# Mutations in a nanobody against the NrdR ATP-cone domain

A helical isoleucine, ringed by nanobody side chains, marks this site on the ATP-cone domain of the transcriptional repressor NrdR from Limosilactobacillus reuteri subsp. reuteri. All structures and binding effects described here are computed, not measured.

Target sequence: LLVIKKDGTRQEFSRQKILNGIVRSAEKRPVSMERLTKIADKVEKQIRSIGESEVSSQIIGKFVMNELKGVDEIAYIRFASVYRQFKDVDA

Starting nanobody: EVQLVESGGGQVETGGSLRLSCQASGSTDDVEFVAWFRQRPGKEREFVATIRVSRGTTTYGSSVKGRFTISRDNAKSTVYLQMNSLKPEDTAVYYCYALVDFRGSWGQGTQVTVSS

Structure prediction before any mutation:
Amino acid sequence: LLVIKKDGTRQEFSRQKILNGIVRSAEKRPVSMERLTKIADKVEKQIRSIGESEVSSQIIGKFVMNELKGVDEIAYIRFASVYRQFKDVDA
Amino acid sequence: EVQLVESGGGQVETGGSLRLSCQASGSTDDVEFVAWFRQRPGKEREFVATIRVSRGTTTYGSSVKGRFTISRDNAKSTVYLQMNSLKPEDTAVYYCYALVDFRGSWGQGTQVTVSS
């Protein structure tokens, strides 16, 4: 499963990179590591359920933002501010 | 599309105060959050404060809590950042950020310089 970055390059999908971005966005927020891990797992399931061999980083970002919005508003805002079309979850 | 223009930056001595303004225009009806971020020299942009437009609820970054106040003037579509007890480490370019349905818009930034 490949992720198509904004600049057109491709990387292998990494759940850990998604989790790292989520954890950074939730730094110093009252959200447990278990809850952040569940977000990453849910996002991975959503991505794999598309059934494609390649997915855009934009779609991944939207899945993450949708989950974060329901968990912690500051983490959501911080993620959105960094993740936009210029950065992926691992940047 | 939302356009944002910051103003109110400048030079101030340690312990002083400044008030930044962020004027929003365009399709502002659906804005969920307006936030301030800042970028210190050589550092990444960091979250400063946010206000939730629908409820007026405010939240602050730990380094500014108790010193900065974010507020909104409903009649002018303007968000303010009142910065009190300024320190040299508050020196940065301050950016306004508006978030609409998972999409963000940035202002151009306004420089704040706090001299010792």

Numbering runs sequentially along each chain, without an antibody scheme. Residues belong to the nanobody unless labelled as the target's. Initially, F33, F37, T50, Y97 and L99 surround that isoleucine, target I77, while E32, E44 and R52 form salt bridges with target K69, R24 and E73, respectively. Each variant is made from, and compared with, the best design so far, called the parent sequence.

## 1. T50I

T50, in CDR2, rests against target I77. T50I is predicted to impair binding severely, and the parent sequence is kept. No reliable pose emerges, so crowding by the larger isoleucine is only a conjecture.

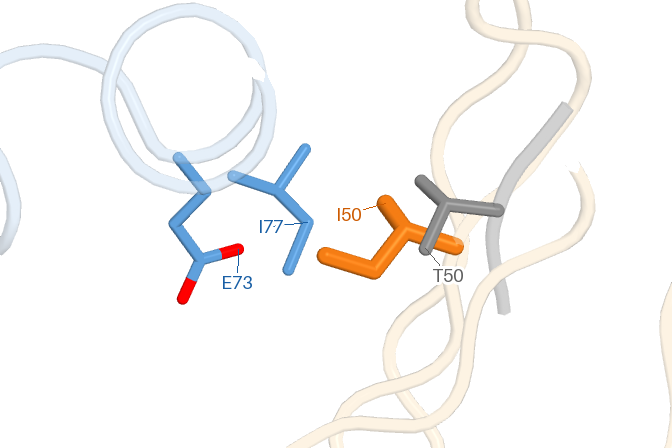
T50I near target E73 and I77, with the old side chain in gray, the new one in orange and target residues in blue. Only one of the repeated predictions is pictured each time, with dashes for its possible hydrogen bonds; the text counts only contacts that most of the models share.

## 2. G104L

G104, in CDR3, grazes target R84. The model suggests that G104L leaves affinity far lower than before. The nanobody cannot be placed with confidence; the loop may need glycine's flexibility or small size.

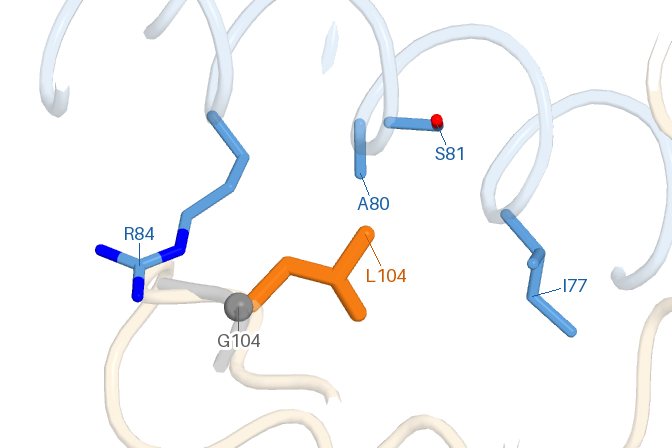
G104L with target I77, A80, S81 and R84.

## 3. G104Y

The same glycine beside target R84 becomes aromatic. Placed in the parent sequence, G104Y shifts predicted binding very unfavorably. The pose is again uncertain, consistent with little room for bulk, and glycine stays.

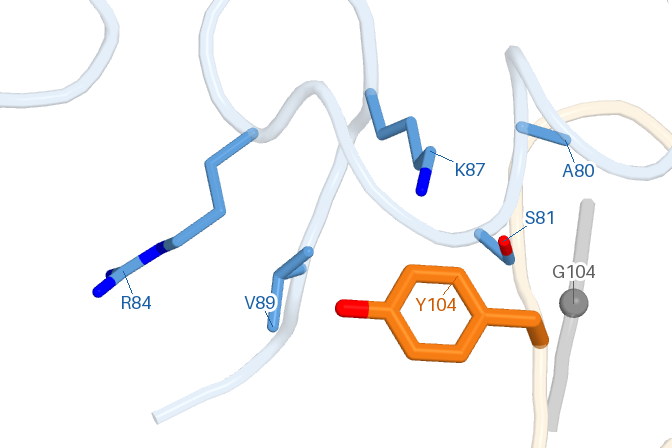
G104Y with target A80, S81, R84, K87 and V89.

## 4. A35S

A35, in CDR1, makes marginal contact with target I77. With A35S, predicted binding improves, and this variant becomes the parent sequence. Serine's contact is equally marginal, but framework F47 now meets target I77, so the benefit may be indirect.

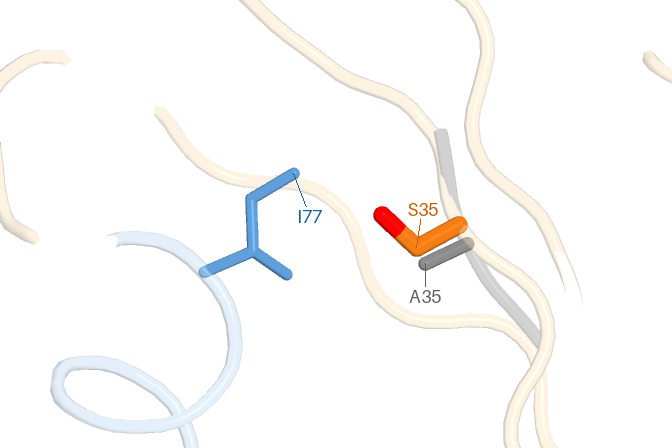
A35S beside target I77.

## 5. T50S

T50S removes a methyl group from the threonine lying against target I77. Upon this mutation, the complex is expected to form less readily, so threonine stays. Serine only brushes the isoleucine, suggesting a cost in nonpolar packing in this background.

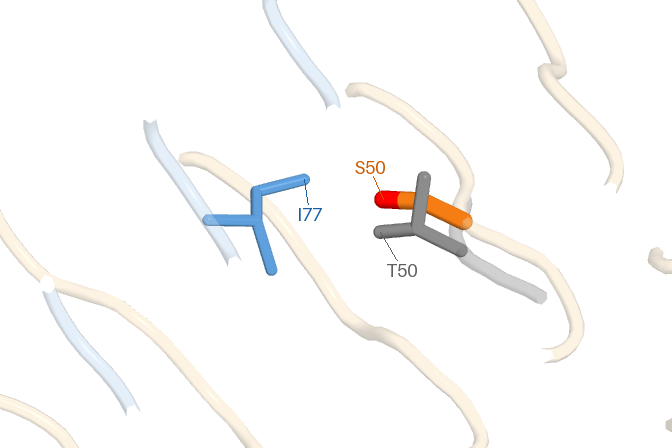
T50S beside target I77.

## 6. F102Y

F102, in CDR3, lies against target M65, N66 and Y76. F102Y is expected to make essentially no difference to binding and is not adopted. Tyrosine keeps target M65 and trades the other two partners for target K62, changes that may cancel out.

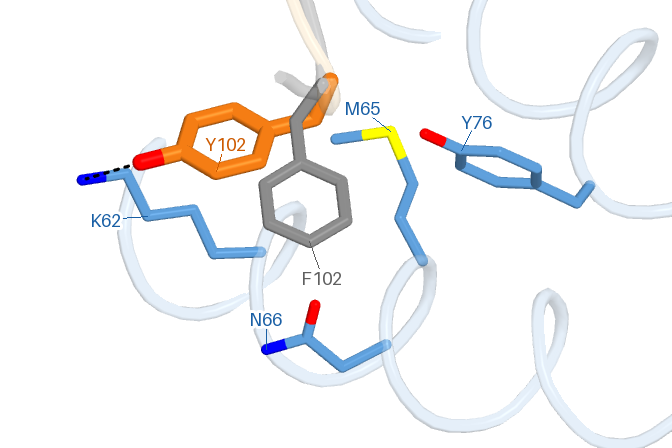
F102Y with target K62, M65, N66 and Y76.

## 7. T59I+F102W+G104L

T59, in CDR2, touches target I74; F102 meets target M65, N66 and Y76; G104 has no stable partner. The model suggests that T59I+F102W+G104L leaves affinity far lower, and all three are dropped. No dependable pose results. G104L, damaging on its own earlier, may suffice to explain this, but the effects cannot be separated.

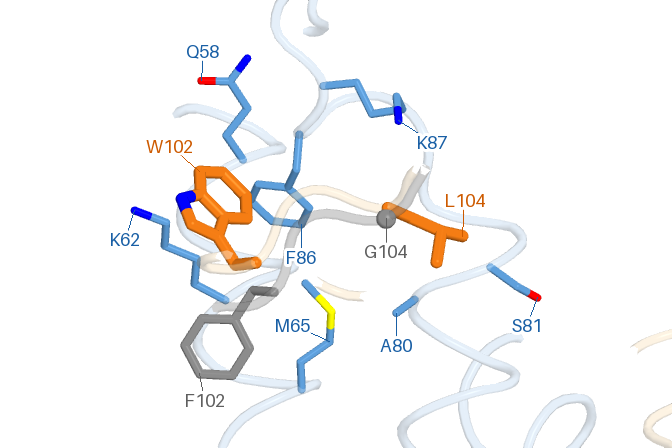
F102W and G104L laid onto the earlier design's pose, near target K62, M65, A80 and S81.

## 8. V31I+T50S+F102Y

V31, in CDR1, has no lasting target contact, whereas T50 touches target I77 and F102 meets target M65, N66 and Y76. Placed together in the parent sequence, V31I+T50S+F102Y shift predicted binding favorably, and all three are carried forward.

I31 remains without a partner, and S50 grazes target I77. Y102 lies against target K62, M65 and N66, hydrogen-bonds to that asparagine and makes a backbone hydrogen bond with target R84. T59 gains target E73, while E32 loses its hydrogen bond to target Y76, and F33 and F47 lose target E73 and R78, respectively. Neither T50S nor F102Y helps alone, so the gain may reflect cooperation or an indirect effect of V31I.

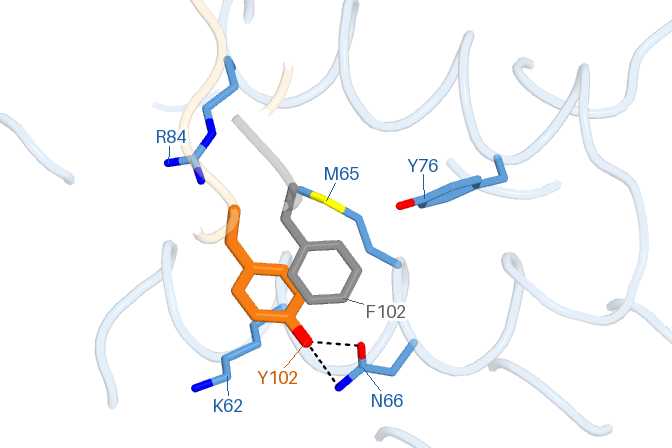
F102Y with target K62, M65, N66, Y76 and R84.

## 9. S35A+S50T+Y102L

S35 and S50 both skim target I77, and Y102 engages target K62, M65, N66 and R84. With S35A+S50T+Y102L, predicted binding deteriorates, and the parent sequence stands. T50 regains close contact with target I77, but L102 loses target N66 and L99 loses target A80. These losses plausibly outweigh the recovered packing.

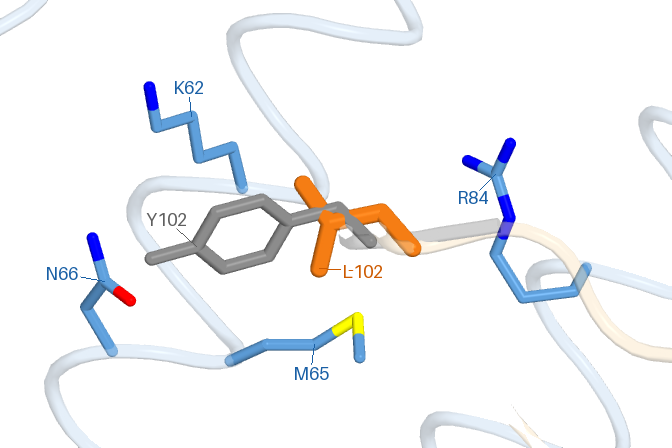
Y102L with target K62, M65, N66 and R84.

## 10. Y102E

Y102E puts an acid in place of the ring spanning target K62, M65 and N66. The complex is predicted to form far less readily, so tyrosine stays. Glutamate makes only a salt bridge with target K62, apparently a poor exchange for the tyrosine's packing and hydrogen bonds.

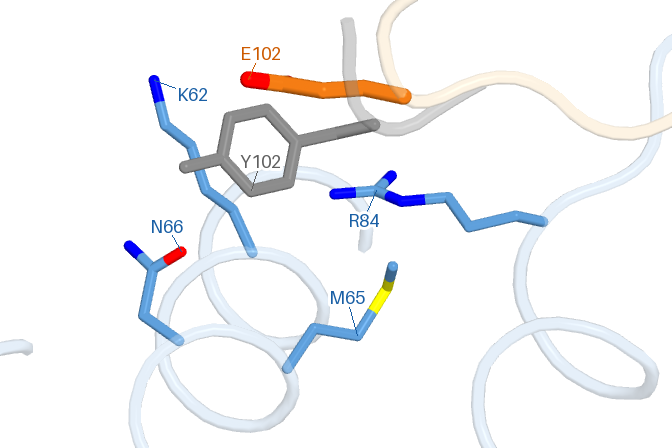
Y102E with target K62, M65, N66 and R84.

## 11. L99W

L99, in CDR3, sits against target A80. L99W is predicted to impair binding greatly and is discarded. Tryptophan additionally reaches target M65 and Y83, but Y102 loses its packing against target N66. The large ring may disturb its neighbor in the loop.

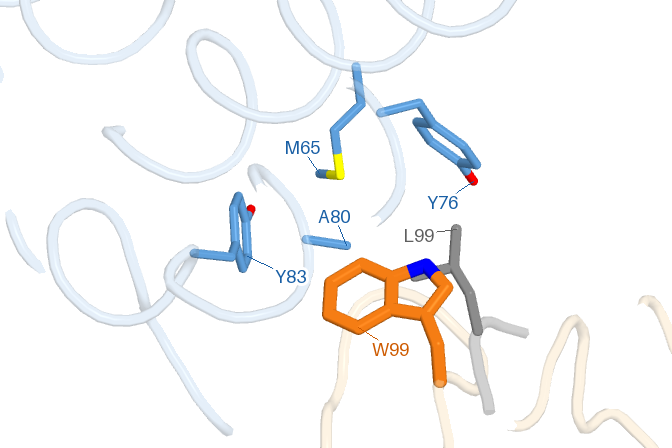
L99W with target M65, Y76, A80 and Y83.

## 12. Y97L

Y97, in CDR3, hydrogen-bonds to the backbone of target A80 and leans on target S81. The model suggests that Y97L leaves affinity much lower, and tyrosine is retained. Leucine still touches target S81 but has no hydroxyl, making the lost hydrogen bond a likely cause.

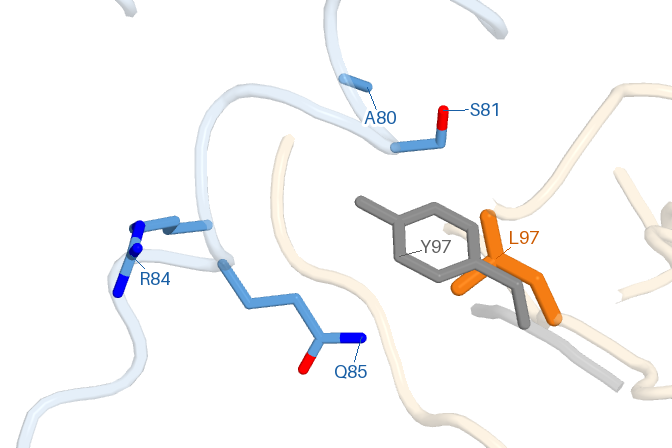
Y97L with target A80, S81, R84 and Q85.

## 13. Y102L

Y102, the partner of target K62, M65, N66 and R84, now becomes leucine with no accompanying change. In the parent sequence, Y102L shifts computed binding very unfavorably and is not kept. Leucine retains only target K62 and M65, and L99 loses target A80. Lost hydrogen bonds probably contribute; the milder decline of variant 9 hints that its other mutations partly compensate.

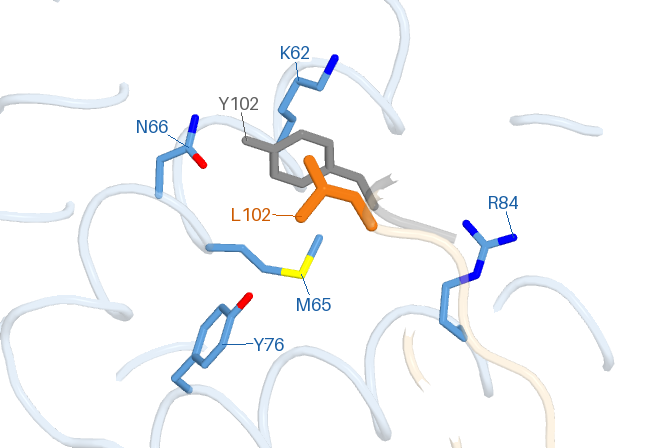
Y102L with target K62, M65, N66, Y76 and R84.

## 14. Y97W

Y97W enlarges the ring that touches target S81 and bonds through its hydroxyl to the target A80 backbone. Predicted binding deteriorates versus the parent sequence, which is kept. Tryptophan contacts target I77, A80 and S81 without that bond. Its broader packing may explain why it costs less than leucine.

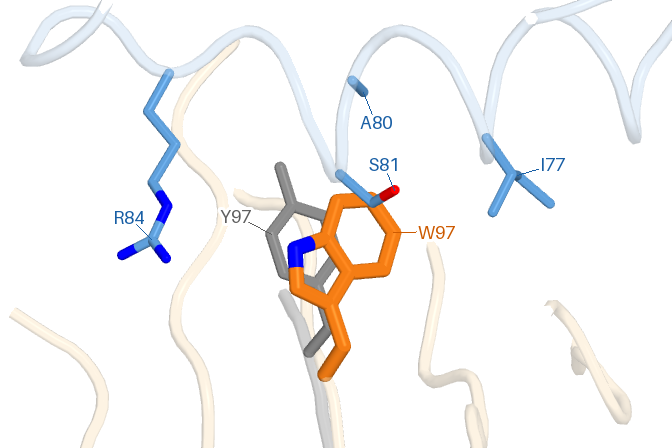
Y97W with target I77, A80, S81 and R84.

## 15. Y102F

Y102F removes just the hydroxyl from the residue hydrogen-bonded to target N66. Upon this mutation, the modelled complex forms far less readily, and tyrosine remains. Phenylalanine still covers target K62, M65 and N66, but the hydrogen bonds to target N66 and R84 disappear. Tyrosine makes neither bond in variant 6, where the two rings perform alike, so its advantage seems to depend on I31, S50 or both.

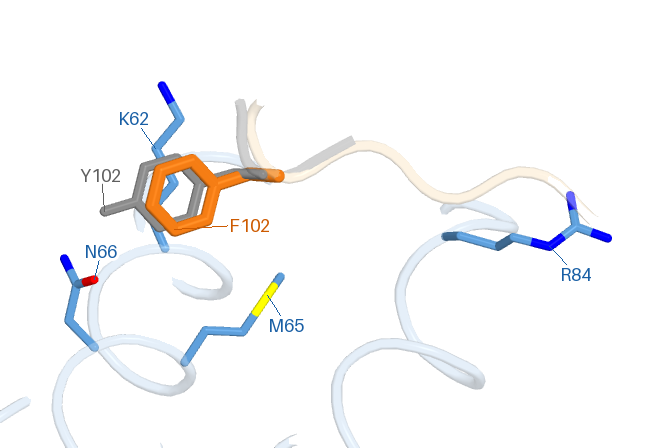
Y102F with target K62, M65, N66 and R84.

## 16. S35A

S35 lightly touches target I77. The reversion S35A is predicted to improve binding, and it enters the parent sequence. Alanine touches the isoleucine just as lightly, and the contacts do not explain why the preference seen in variant 4 reverses.

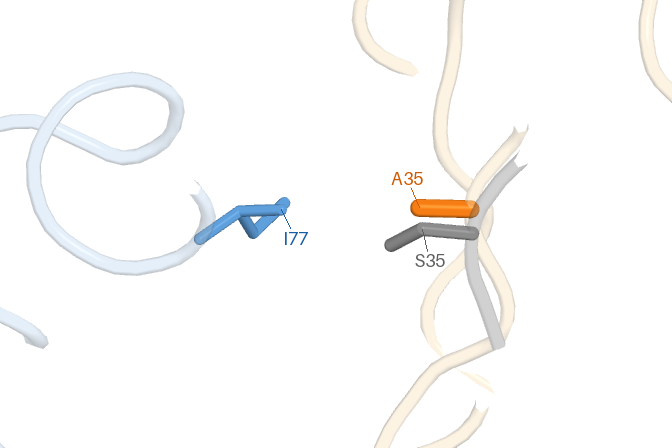
S35A beside target I77.

## 17. R103K

R103, in CDR3, just reaches target Q85. The model suggests that R103K leaves affinity about where it was, so arginine stays. Lysine preserves both the charge and the glancing contact, which likely accounts for the tolerance.

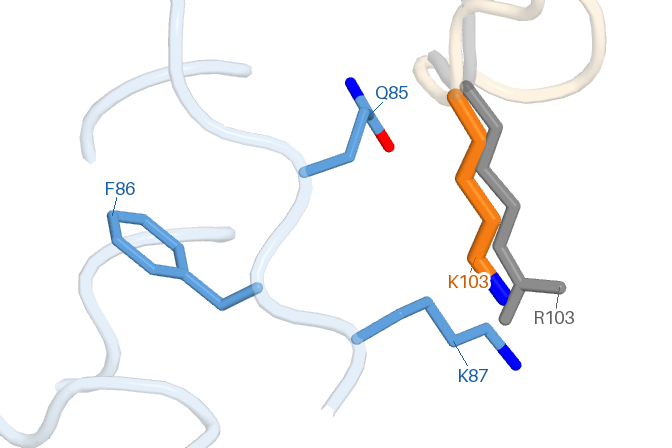
R103K with target Q85, F86 and K87.

## 18. S50W

S50 makes faint contact with target E73 and I77. Placed in the parent sequence, S50W shifts predicted binding sharply for the worse and is dropped. Tryptophan presses against both residues, but R52 and T59 lose their packing against target K69 and E73, respectively. As with T50I, excess bulk may be responsible.

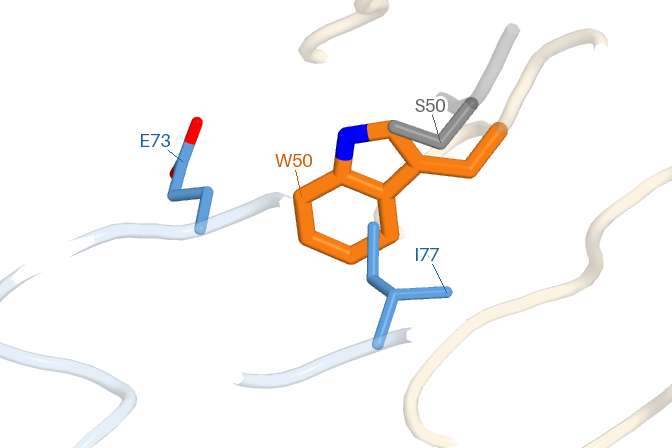
S50W with target E73 and I77.

## The final design and what the target favors

The best design is variant 16, which carries V31I+T50S+F102Y relative to the start. Its predicted binding is far better than the starting nanobody's, and its interface is modelled with moderate confidence.

Final sequence: EVQLVESGGGQVETGGSLRLSCQASGSTDDIEFVAWFRQRPGKEREFVASIRVSRGTTTYGSSVKGRFTISRDNAKSTVYLQMNSLKPEDTAVYYCYALVDYRGSWGQGTQVTVSS

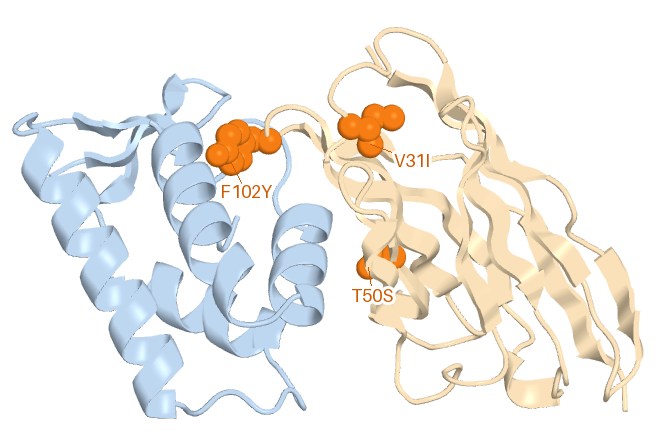
The final complex, with the target in pale blue, the nanobody in pale orange and side chains that differ from the start as orange spheres.

The predictions favor a largely aromatic surface over the target's helices. F33, F37 and F47 enclose target I77, T59 meets target E73 and I74, and W106 rests on target S81. E32, E44 and R52 add salt bridges to target K69, R24 and E73. None of these nanobody positions is mutated alone, so their importance is inferred from the structure.

The clearest preferences are for two tyrosines that combine packing with hydrogen bonding: Y97 to the target A80 backbone, and Y102 to target N66. The latter is favored in the company of I31 and S50. The predictions also favor leucine over tryptophan at 99, glycine at 104 and a small hydroxyl side chain at 50. The choice between alanine and serine at 35 depends on the background, while 103 accepts arginine or lysine.

The predictions argue against adding bulk at 50, 99 or 104 and against replacing either tyrosine in the final design, even when the substitute offers more contacts or a new salt bridge.